Reshaping a minibinder against a bacterial ThuA-like protein

A leucine on one strand of the target, a bacterial ThuA-like domain-containing protein, lay within reach of both helices of a 63-residue minibinder. Around it, the site combined largely nonpolar strand residues with acidic side chains on nearby helices. None of the binders described here was made or assayed, and all structures and binding effects are predictions.

Target sequence: MSLRTLVLCDDTWHPAETIRRGLTALGDCGFAFEFLEDGTKWSADAMINFPLVVLAKANITSSTVERPWLTPDSQQVFPDYVQRGNGLVVVHADTSRYDQLPAMLELIGGAFLHHPDQCAVTVSPKPGHPAAVDVAPFTLRDEHYFMAMNDACVDVFLHSRSEYGVQPAGWTRTQGEGRVCVLTPGHNEEVWLHPSFQKLLLNALRWTAKTN

Starting binder sequence: SEAEEEIFEKKRQVKELLQGGNVSEEEQEELTALYQNLFKELRQIREEQRAEAARRRRRRRRR

A model of the two together, with the target as the first chain:
Amino acid sequence: MSLRTLVLCDDTWHPAETIRRGLTALGDCGFAFEFLEDGTKWSADAMINFPLVVLAKANITSSTVERPWLTPDSQQVFPDYVQRGNGLVVVHADTSRYDQLPAMLELIGGAFLHHPDQCAVTVSPKPGHPAAVDVAPFTLRDEHYFMAMNDACVDVFLHSRSEYGVQPAGWTRTQGEGRVCVLTPGHNEEVWLHPSFQKLLLNALRWTAKTN
Amino acid sequence: SEAEEEIFEKKRQVKELLQGGNVSEEEQEELTALYQNLFKELRQIREEQRAEAARRRRRRRRR
Repeated sequence: MSLRTLVLCDDTWHPAETIRRGLTALGDCGFAFEFLEDGTKWSADAMINFPLVVLAKANITSSTVERPWLTPDSQQVFPDYVQRGNGLVVVHADTSRYDQLPAMLELIGGAFLHHPDQCAVTVSPKPGHPAAVDVAPFTLRDEHYFMAMNDACVDVFLHSRSEYGVQPAGWTRTQGEGRVCVLTPGHNEEVWLHPSFQKLLLNALRWTAKTN
Repeated sequence: SEAEEEIFEKKRQVKELLQGGNVSEEEQEELTALYQNLFKELRQIREEQRAEAARRRRRRRRR
């Protein structure tokens, strides 16, 4: 029986089609993805019925509506959701435009600062971490995210390297009964469809769902 | 709170400088460190607020 997974996607820079193609490419993977591409349709009541959420969008309502969908008043839904034992996977876009939502940043464990123009980014897993199982290092053109980390609260299992330096690219957190896994690569479809990134996505889903 | 709002504004300003381009590698490192310190400061304030709220809930239950 597949685990129902709510996917929050679509923003000005990260069209939903990329996320849909990436997650659909996992095939019969034990997760049934339900895509929510319009932030005006998000509600706390709907979200709490899912055991797992994938957040793959900035705080931007959709590719055609640039206003925030998550507000200071509604941000607490996310840490409460995780606290109760649900899973949260956060991919790339999600670390952008949440600066004024401290509860989200504390939950995620890091904040996006900037990236250079797209470049060759080498992603390297830390052996032995459950989110890194069977992941080979890979290099693709991507946005190399430079991050401010909450070092005390995260378990970094993935690093990214480019001509501009080295950054954390994936980490896990636990909060209450729930789990968070963050991946910073993933601007382009070719990253989402790469075999190593596909494995990272699946590992993150399984670990946050507590099924691995 | 006023303290949190000041930290938000400082973080925003640092991020604008980083994203504006034309900063040296040394300046980028300095701005990054500043942002990380502000992030840590904000987390500490929020942790204290949660601890105080928890203490107030316990006192009310006793009474």

Each step made one swap in the working design, meaning the best binder up to that point. The first changed phenylalanine 8 to leucine on the binder's first helix, where the ring had rested against the target's Gln100 and Pro102. The resulting design was predicted to be a tighter binder than the start. Leu8 still lay against Gln100 and gained a backbone hydrogen bond to it, perhaps because a smaller side chain let the helix settle against this target loop. The swap was kept.

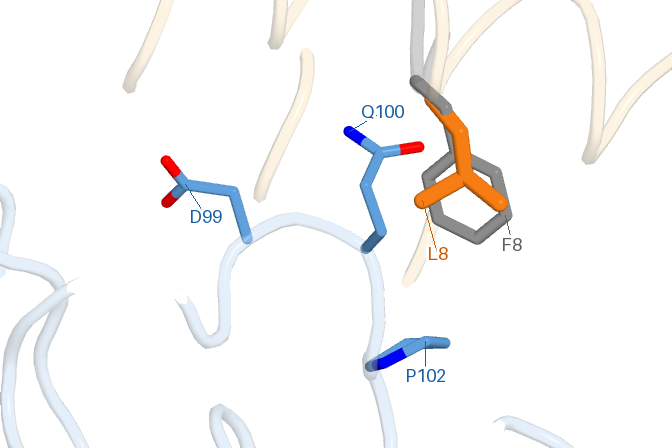
Phenylalanine 8 to leucine, with the old side chain in gray, the new one in orange, and the target's Asp99, Gln100 and Pro102 in blue. In every panel, a dashed line is a polar contact in that particular model; the description keeps to bonds found in a majority of the models.

The second step changed glycine 20 to alanine, at a first-helix position with no lasting target contact. The swap appeared to have no effect on predicted binding. Alanine generally suits a helix better than glycine, but its methyl group found nothing on the target to touch, and Gly20 stayed.

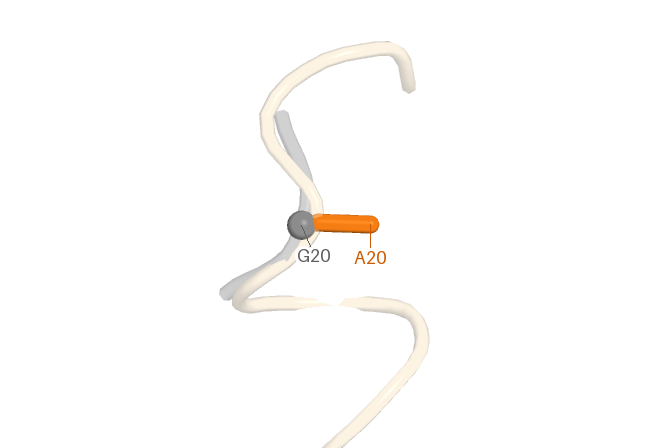
Glycine 20 to alanine, with no target residue near enough to be drawn.

Next came lysine 11 to methionine, replacing a first-helix residue that hydrogen-bonded to the backbone of the target's Asp99. Built into the working design, it tightened modelled binding. Met11 only grazed the target's Asp99, Gln100 and Leu105, so the contacts did not readily explain the gain. An uncharged side chain may simply have been easier to shield from water here. Met11 was carried forward.

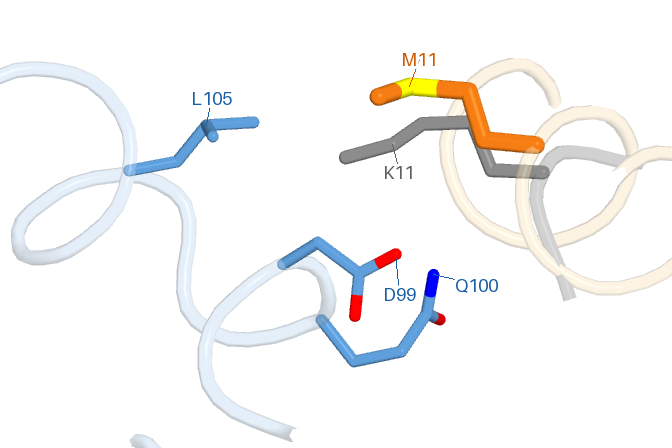
Lysine 11 to methionine, near the target's Asp99, Gln100 and Leu105.

On the binder's second helix, tyrosine 35 to histidine replaced a residue that hydrogen-bonded to the target's Asp99 and lay across Ala111, Leu113 and Ala148. The result was a looser predicted binder, and it was set aside. His35 kept the contacts with Leu113 and Ala148 but lost those with Asp99 and Ala111. Its shorter side chain probably could not both cover the nonpolar patch and reach the aspartate.

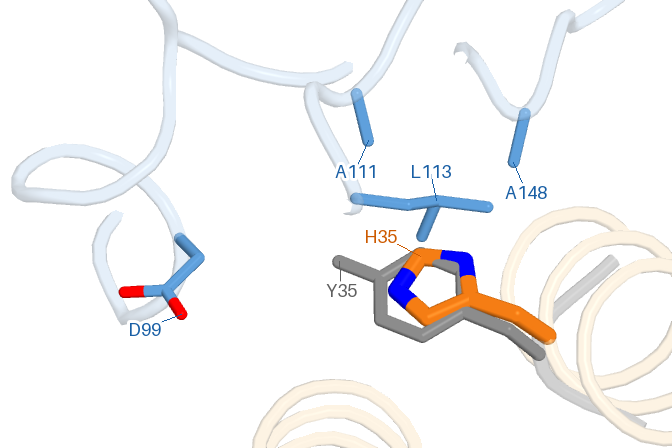
Tyrosine 35 to histidine, with the target's Asp99, Ala111, Leu113 and Ala148.

The fifth step changed leucine 8 to tyrosine. In the working design, the leucine touched the target's Gln100 and Pro102 and retained its backbone hydrogen bond. The swap appeared to impair predicted binding severely, so Leu8 stayed. Tyr8 hydrogen-bonded to the target backbone at Asp99, Gln100 and Leu101, but the binder's Lys15 stopped pressing against the target's Phe112. Since leucine had also outperformed phenylalanine, an aromatic ring may have been too bulky here, whatever new bonds it made.

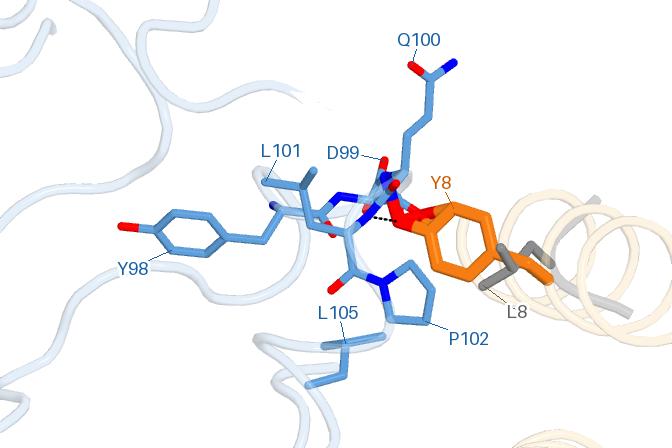
Leucine 8 to tyrosine, beside the target's Asp99, Gln100, Leu101 and Pro102.

Glutamate 9 to leucine altered a first-helix residue that only brushed the target's Gln100. Placed in the working design, it preserved computed binding. Leu9 made no consistent target contact, so the added hydrophobic surface presumably went unused. The swap was not adopted.

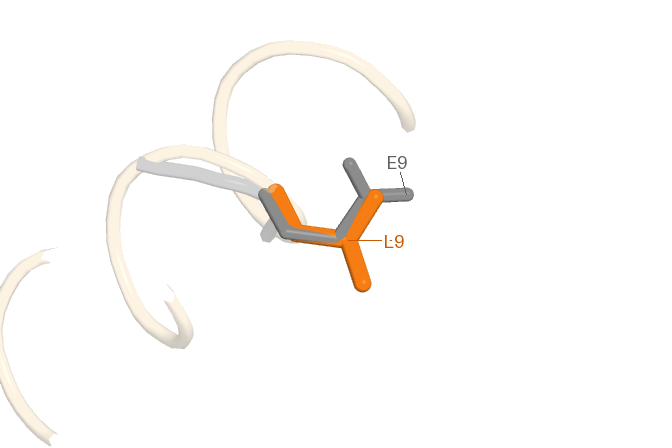
Glutamate 9 to leucine, with no target residue close enough to show.

Arginine 61 to valine fell near the end of the second helix, where the arginine had no stable contact with the target. The variant was predicted to bind about as tightly as the working design. Val61 did not engage the target either, which likely explained the result, and Arg61 remained.

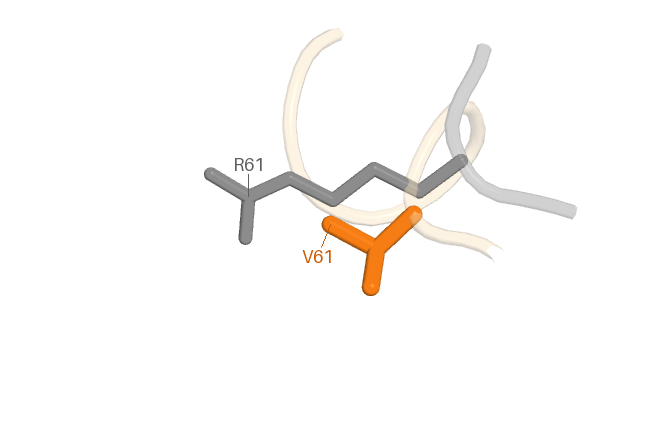
Arginine 61 to valine, with no target residue in drawing range.

The eighth step changed glutamate 9 to aspartate, shortening the side chain that skimmed the target's Gln100. This appeared to leave modelled binding about the same. Asp9 had no lasting contact, and together with the leucine variant it suggested that neither charge nor length mattered much here. Glu9 stayed.

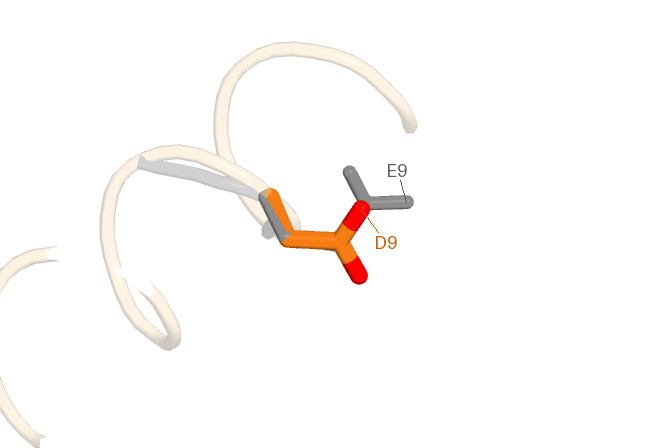
Glutamate 9 to aspartate, with no target residue near enough to appear.

Glutamine 36 to tryptophan replaced a second-helix residue that leaned on the target's Ala148. Introduced into the working design, it greatly loosened predicted binding and was discarded. The variant could not be placed reliably on the target, so its contacts were unknown. One tentative reading was that the large indole ring had no room against this strand.

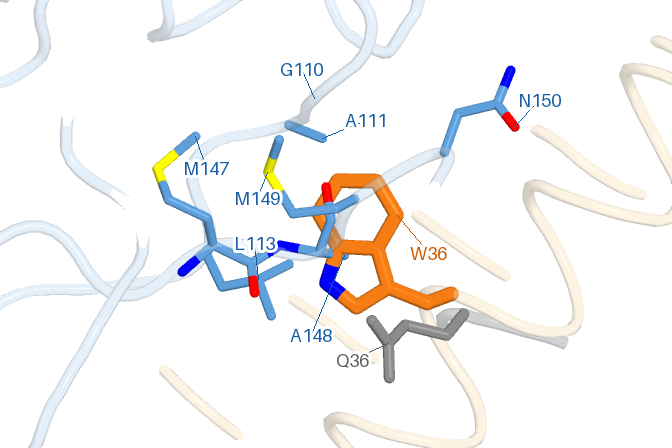
Glutamine 36 to tryptophan, laid onto the earlier design's pose near the target's Met147, Ala148, Met149 and Asn150.

The tenth step changed glutamine 19 to valine on the first helix, where the glutamine hydrogen-bonded to the backbone of the target's Leu113. The resulting binder was computed to be looser than the working design. Val19 made only faint contact with Leu113. Valine is short and has no side-chain hydrogen-bond donor, so the missing bond was the likely cost. Gln19 was retained.

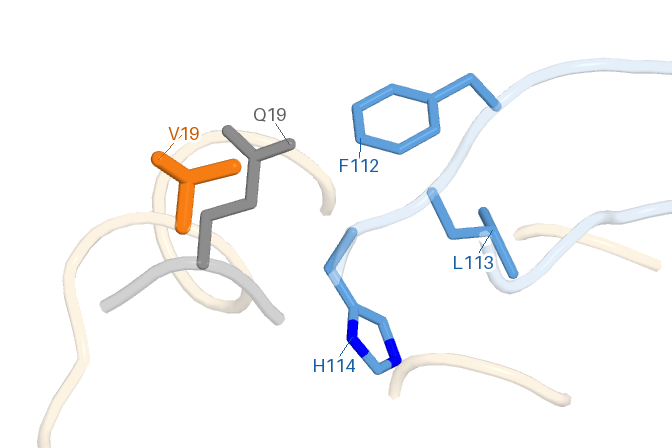
Glutamine 19 to valine, with the target's Phe112, Leu113 and His114.

Arginine 43 to glutamine altered a second-helix residue that lay against the target's Asn150 and hydrogen-bonded to it. The swap appeared to weaken predicted binding sharply and was dropped. Gln43 touched the target's Glu106 and Asn150 without that bond. The binder's Phe39 gained contact with the target's Gly109 and Ala111, while on the first helix Lys15 lost its packing against the target's Phe112, and Leu18 left the target's Leu113 and His114. The long arginine may therefore have helped hold the whole binder in position.

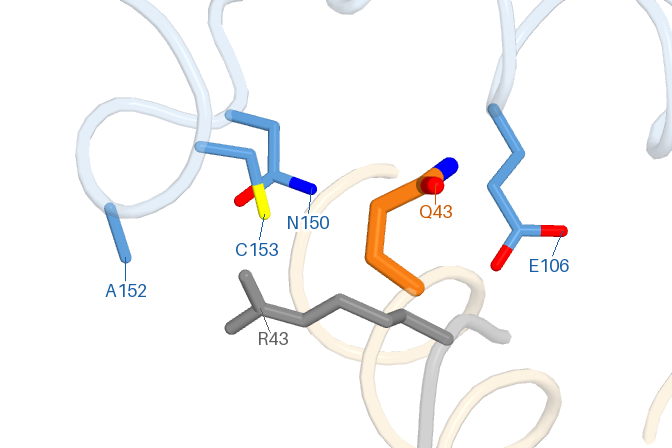
Arginine 43 to glutamine, near the target's Glu106, Asn150, Ala152 and Cys153.

One turn further along, arginine 46 to histidine replaced a residue that touched the target's Pro102 and formed a salt bridge with Glu106. This gave a weaker binder in the prediction. His46 kept only the Pro102 contact, probably because a shorter, mostly neutral side chain could not pair with the glutamate. Arg46 stayed.

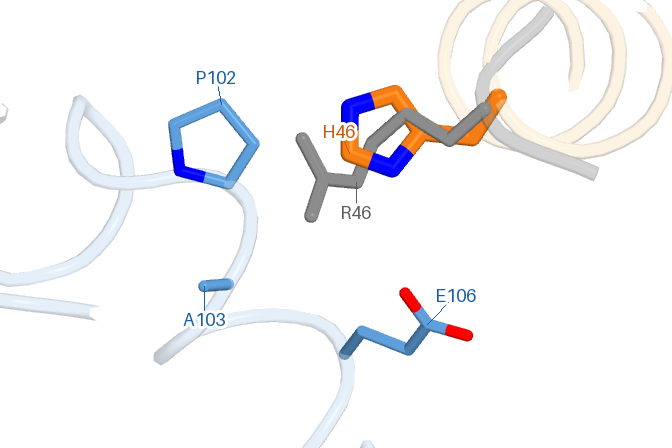
Arginine 46 to histidine, with the target's Pro102, Ala103 and Glu106.

The thirteenth step changed lysine 15 to asparagine. This first-helix lysine formed a salt bridge with the target's Asp99, hydrogen-bonded to the backbone of Phe112, and lay along Phe112 and Leu113. The swap appeared to impair modelled binding. Asn15 merely skimmed those residues, apparently lacking the reach and positive charge to link the aspartate with the strand, so Lys15 was kept.

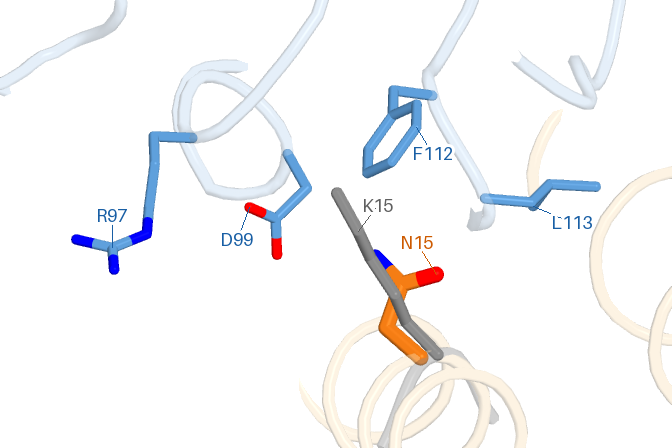
Lysine 15 to asparagine, with the target's Arg97, Asp99, Phe112 and Leu113.

Arginine 12 to tyrosine changed a first-helix residue in glancing contact with the target's Gln100. Built into the working design, it left predicted binding essentially unchanged. Tyr12 touched Gln100 just as lightly, suggesting a rim position where neither side chain contributed much. The swap was not carried forward.

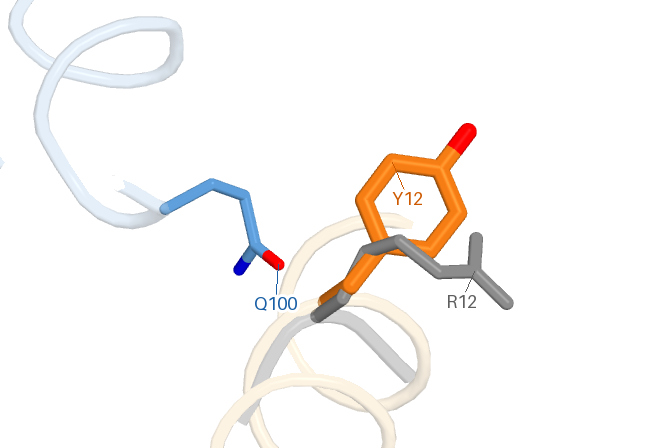
Arginine 12 to tyrosine, beside the target's Gln100.

Asparagine 37 to alanine trimmed a second-helix residue with no persistent target contact. The resulting binder was expected to hold about as tightly as the working design. Ala37 likewise stayed off the interface, plausibly because the twist of the helix turned it away from the face used by Tyr35 and Gln36. Asn37 remained.

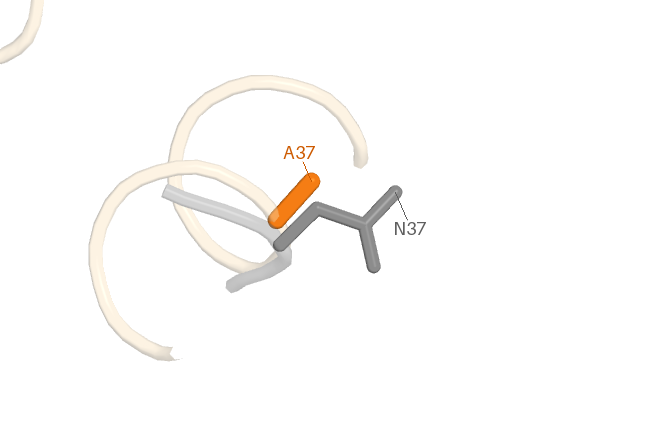
Asparagine 37 to alanine, with no target residue close enough to be drawn.

The sixteenth step changed phenylalanine 39 to tryptophan on the second helix, where the ring then rested on the target's Leu105, Met149 and Asn150. The swap appeared to improve predicted binding. Trp39 kept those contacts and added the target's Gly109, Gly110 and Ala148. Glycines leave the backbone open to a flat ring, so the broader indole probably covered surface that phenylalanine had left bare. Trp39 joined the working design.

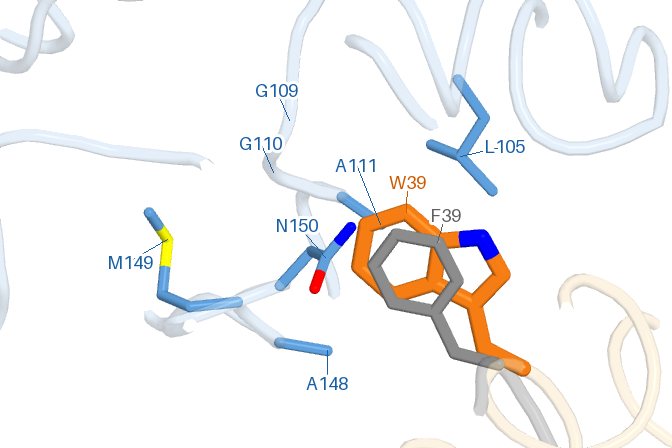
Phenylalanine 39 to tryptophan, among the target's Leu105, Gly109, Gly110, Ala148, Met149 and Asn150.

Tyrosine 35 to leucine revisited the binder residue that hydrogen-bonded to the target's Asp99 and covered Ala111, Leu113 and Ala148. Placed in the working design, it loosened computed binding by a wide margin and was rejected. Leu35 touched only Leu113. The binder's Trp39 and Leu42 gained contacts, but on the first helix Lys15 lost the target's Ser96, Leu18 slipped off the target's Leu113, and Gln19 lost its hydrogen bond. As with histidine, the replacement seemed unable to span the gap between the nonpolar patch and Asp99.

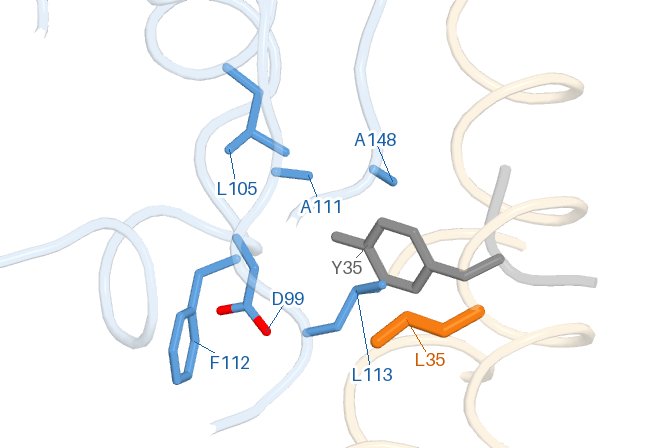
Tyrosine 35 to leucine, with the target's Asp99, Ala111, Leu113 and Ala148.

The best design overall combined phenylalanine 8 to leucine, lysine 11 to methionine and phenylalanine 39 to tryptophan. It was predicted to bind far better than the start, and its interface was modelled with confidence.

Final binder sequence: SEAEEEILEKMRQVKELLQGGNVSEEEQEELTALYQNLWKELRQIREEQRAEAARRRRRRRRR

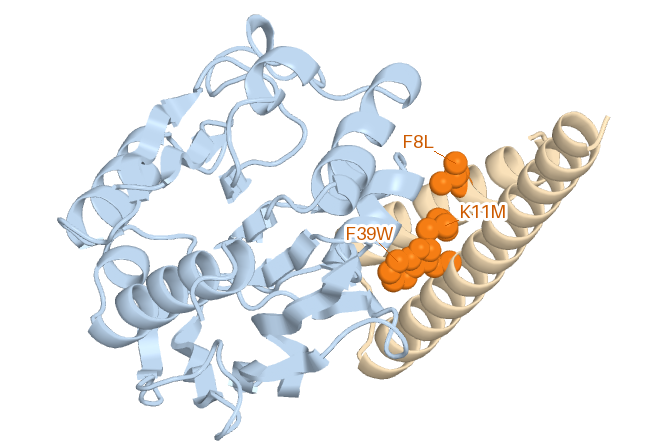
The final complex, with the target in pale blue, the binder in pale orange and the side chains that differ from the start as orange spheres.

For this target, the predictions favored an aromatic center on the binder's second helix: tyrosine at 35 to join the target's Asp99 to the patch around Leu113, and tryptophan at 39 to cover the target's Gly109 and Gly110. Around that center they favored long polar side chains, with the binder's Lys15 and Arg46 pairing with the target's Asp99 and Glu106, Arg43 bonding to the target's Asn150, and Gln19 reaching the backbone of the target's Leu113. The binder's Leu18, Thr32 and Arg50 also made contacts but were never varied.

Beside the target's Gln100 loop, the predictions preferred nonaromatic, hydrophobic residues, namely leucine at binder position 8 and methionine at 11. They argued against aromatic rings at 8, tryptophan at 36, and shorter side chains that gave up the polar bonds at 15, 19, 35, 43 or 46. The swaps tried at binder positions 9, 12, 20, 37 and 61, on or beyond the rim of the interface, made little predicted difference.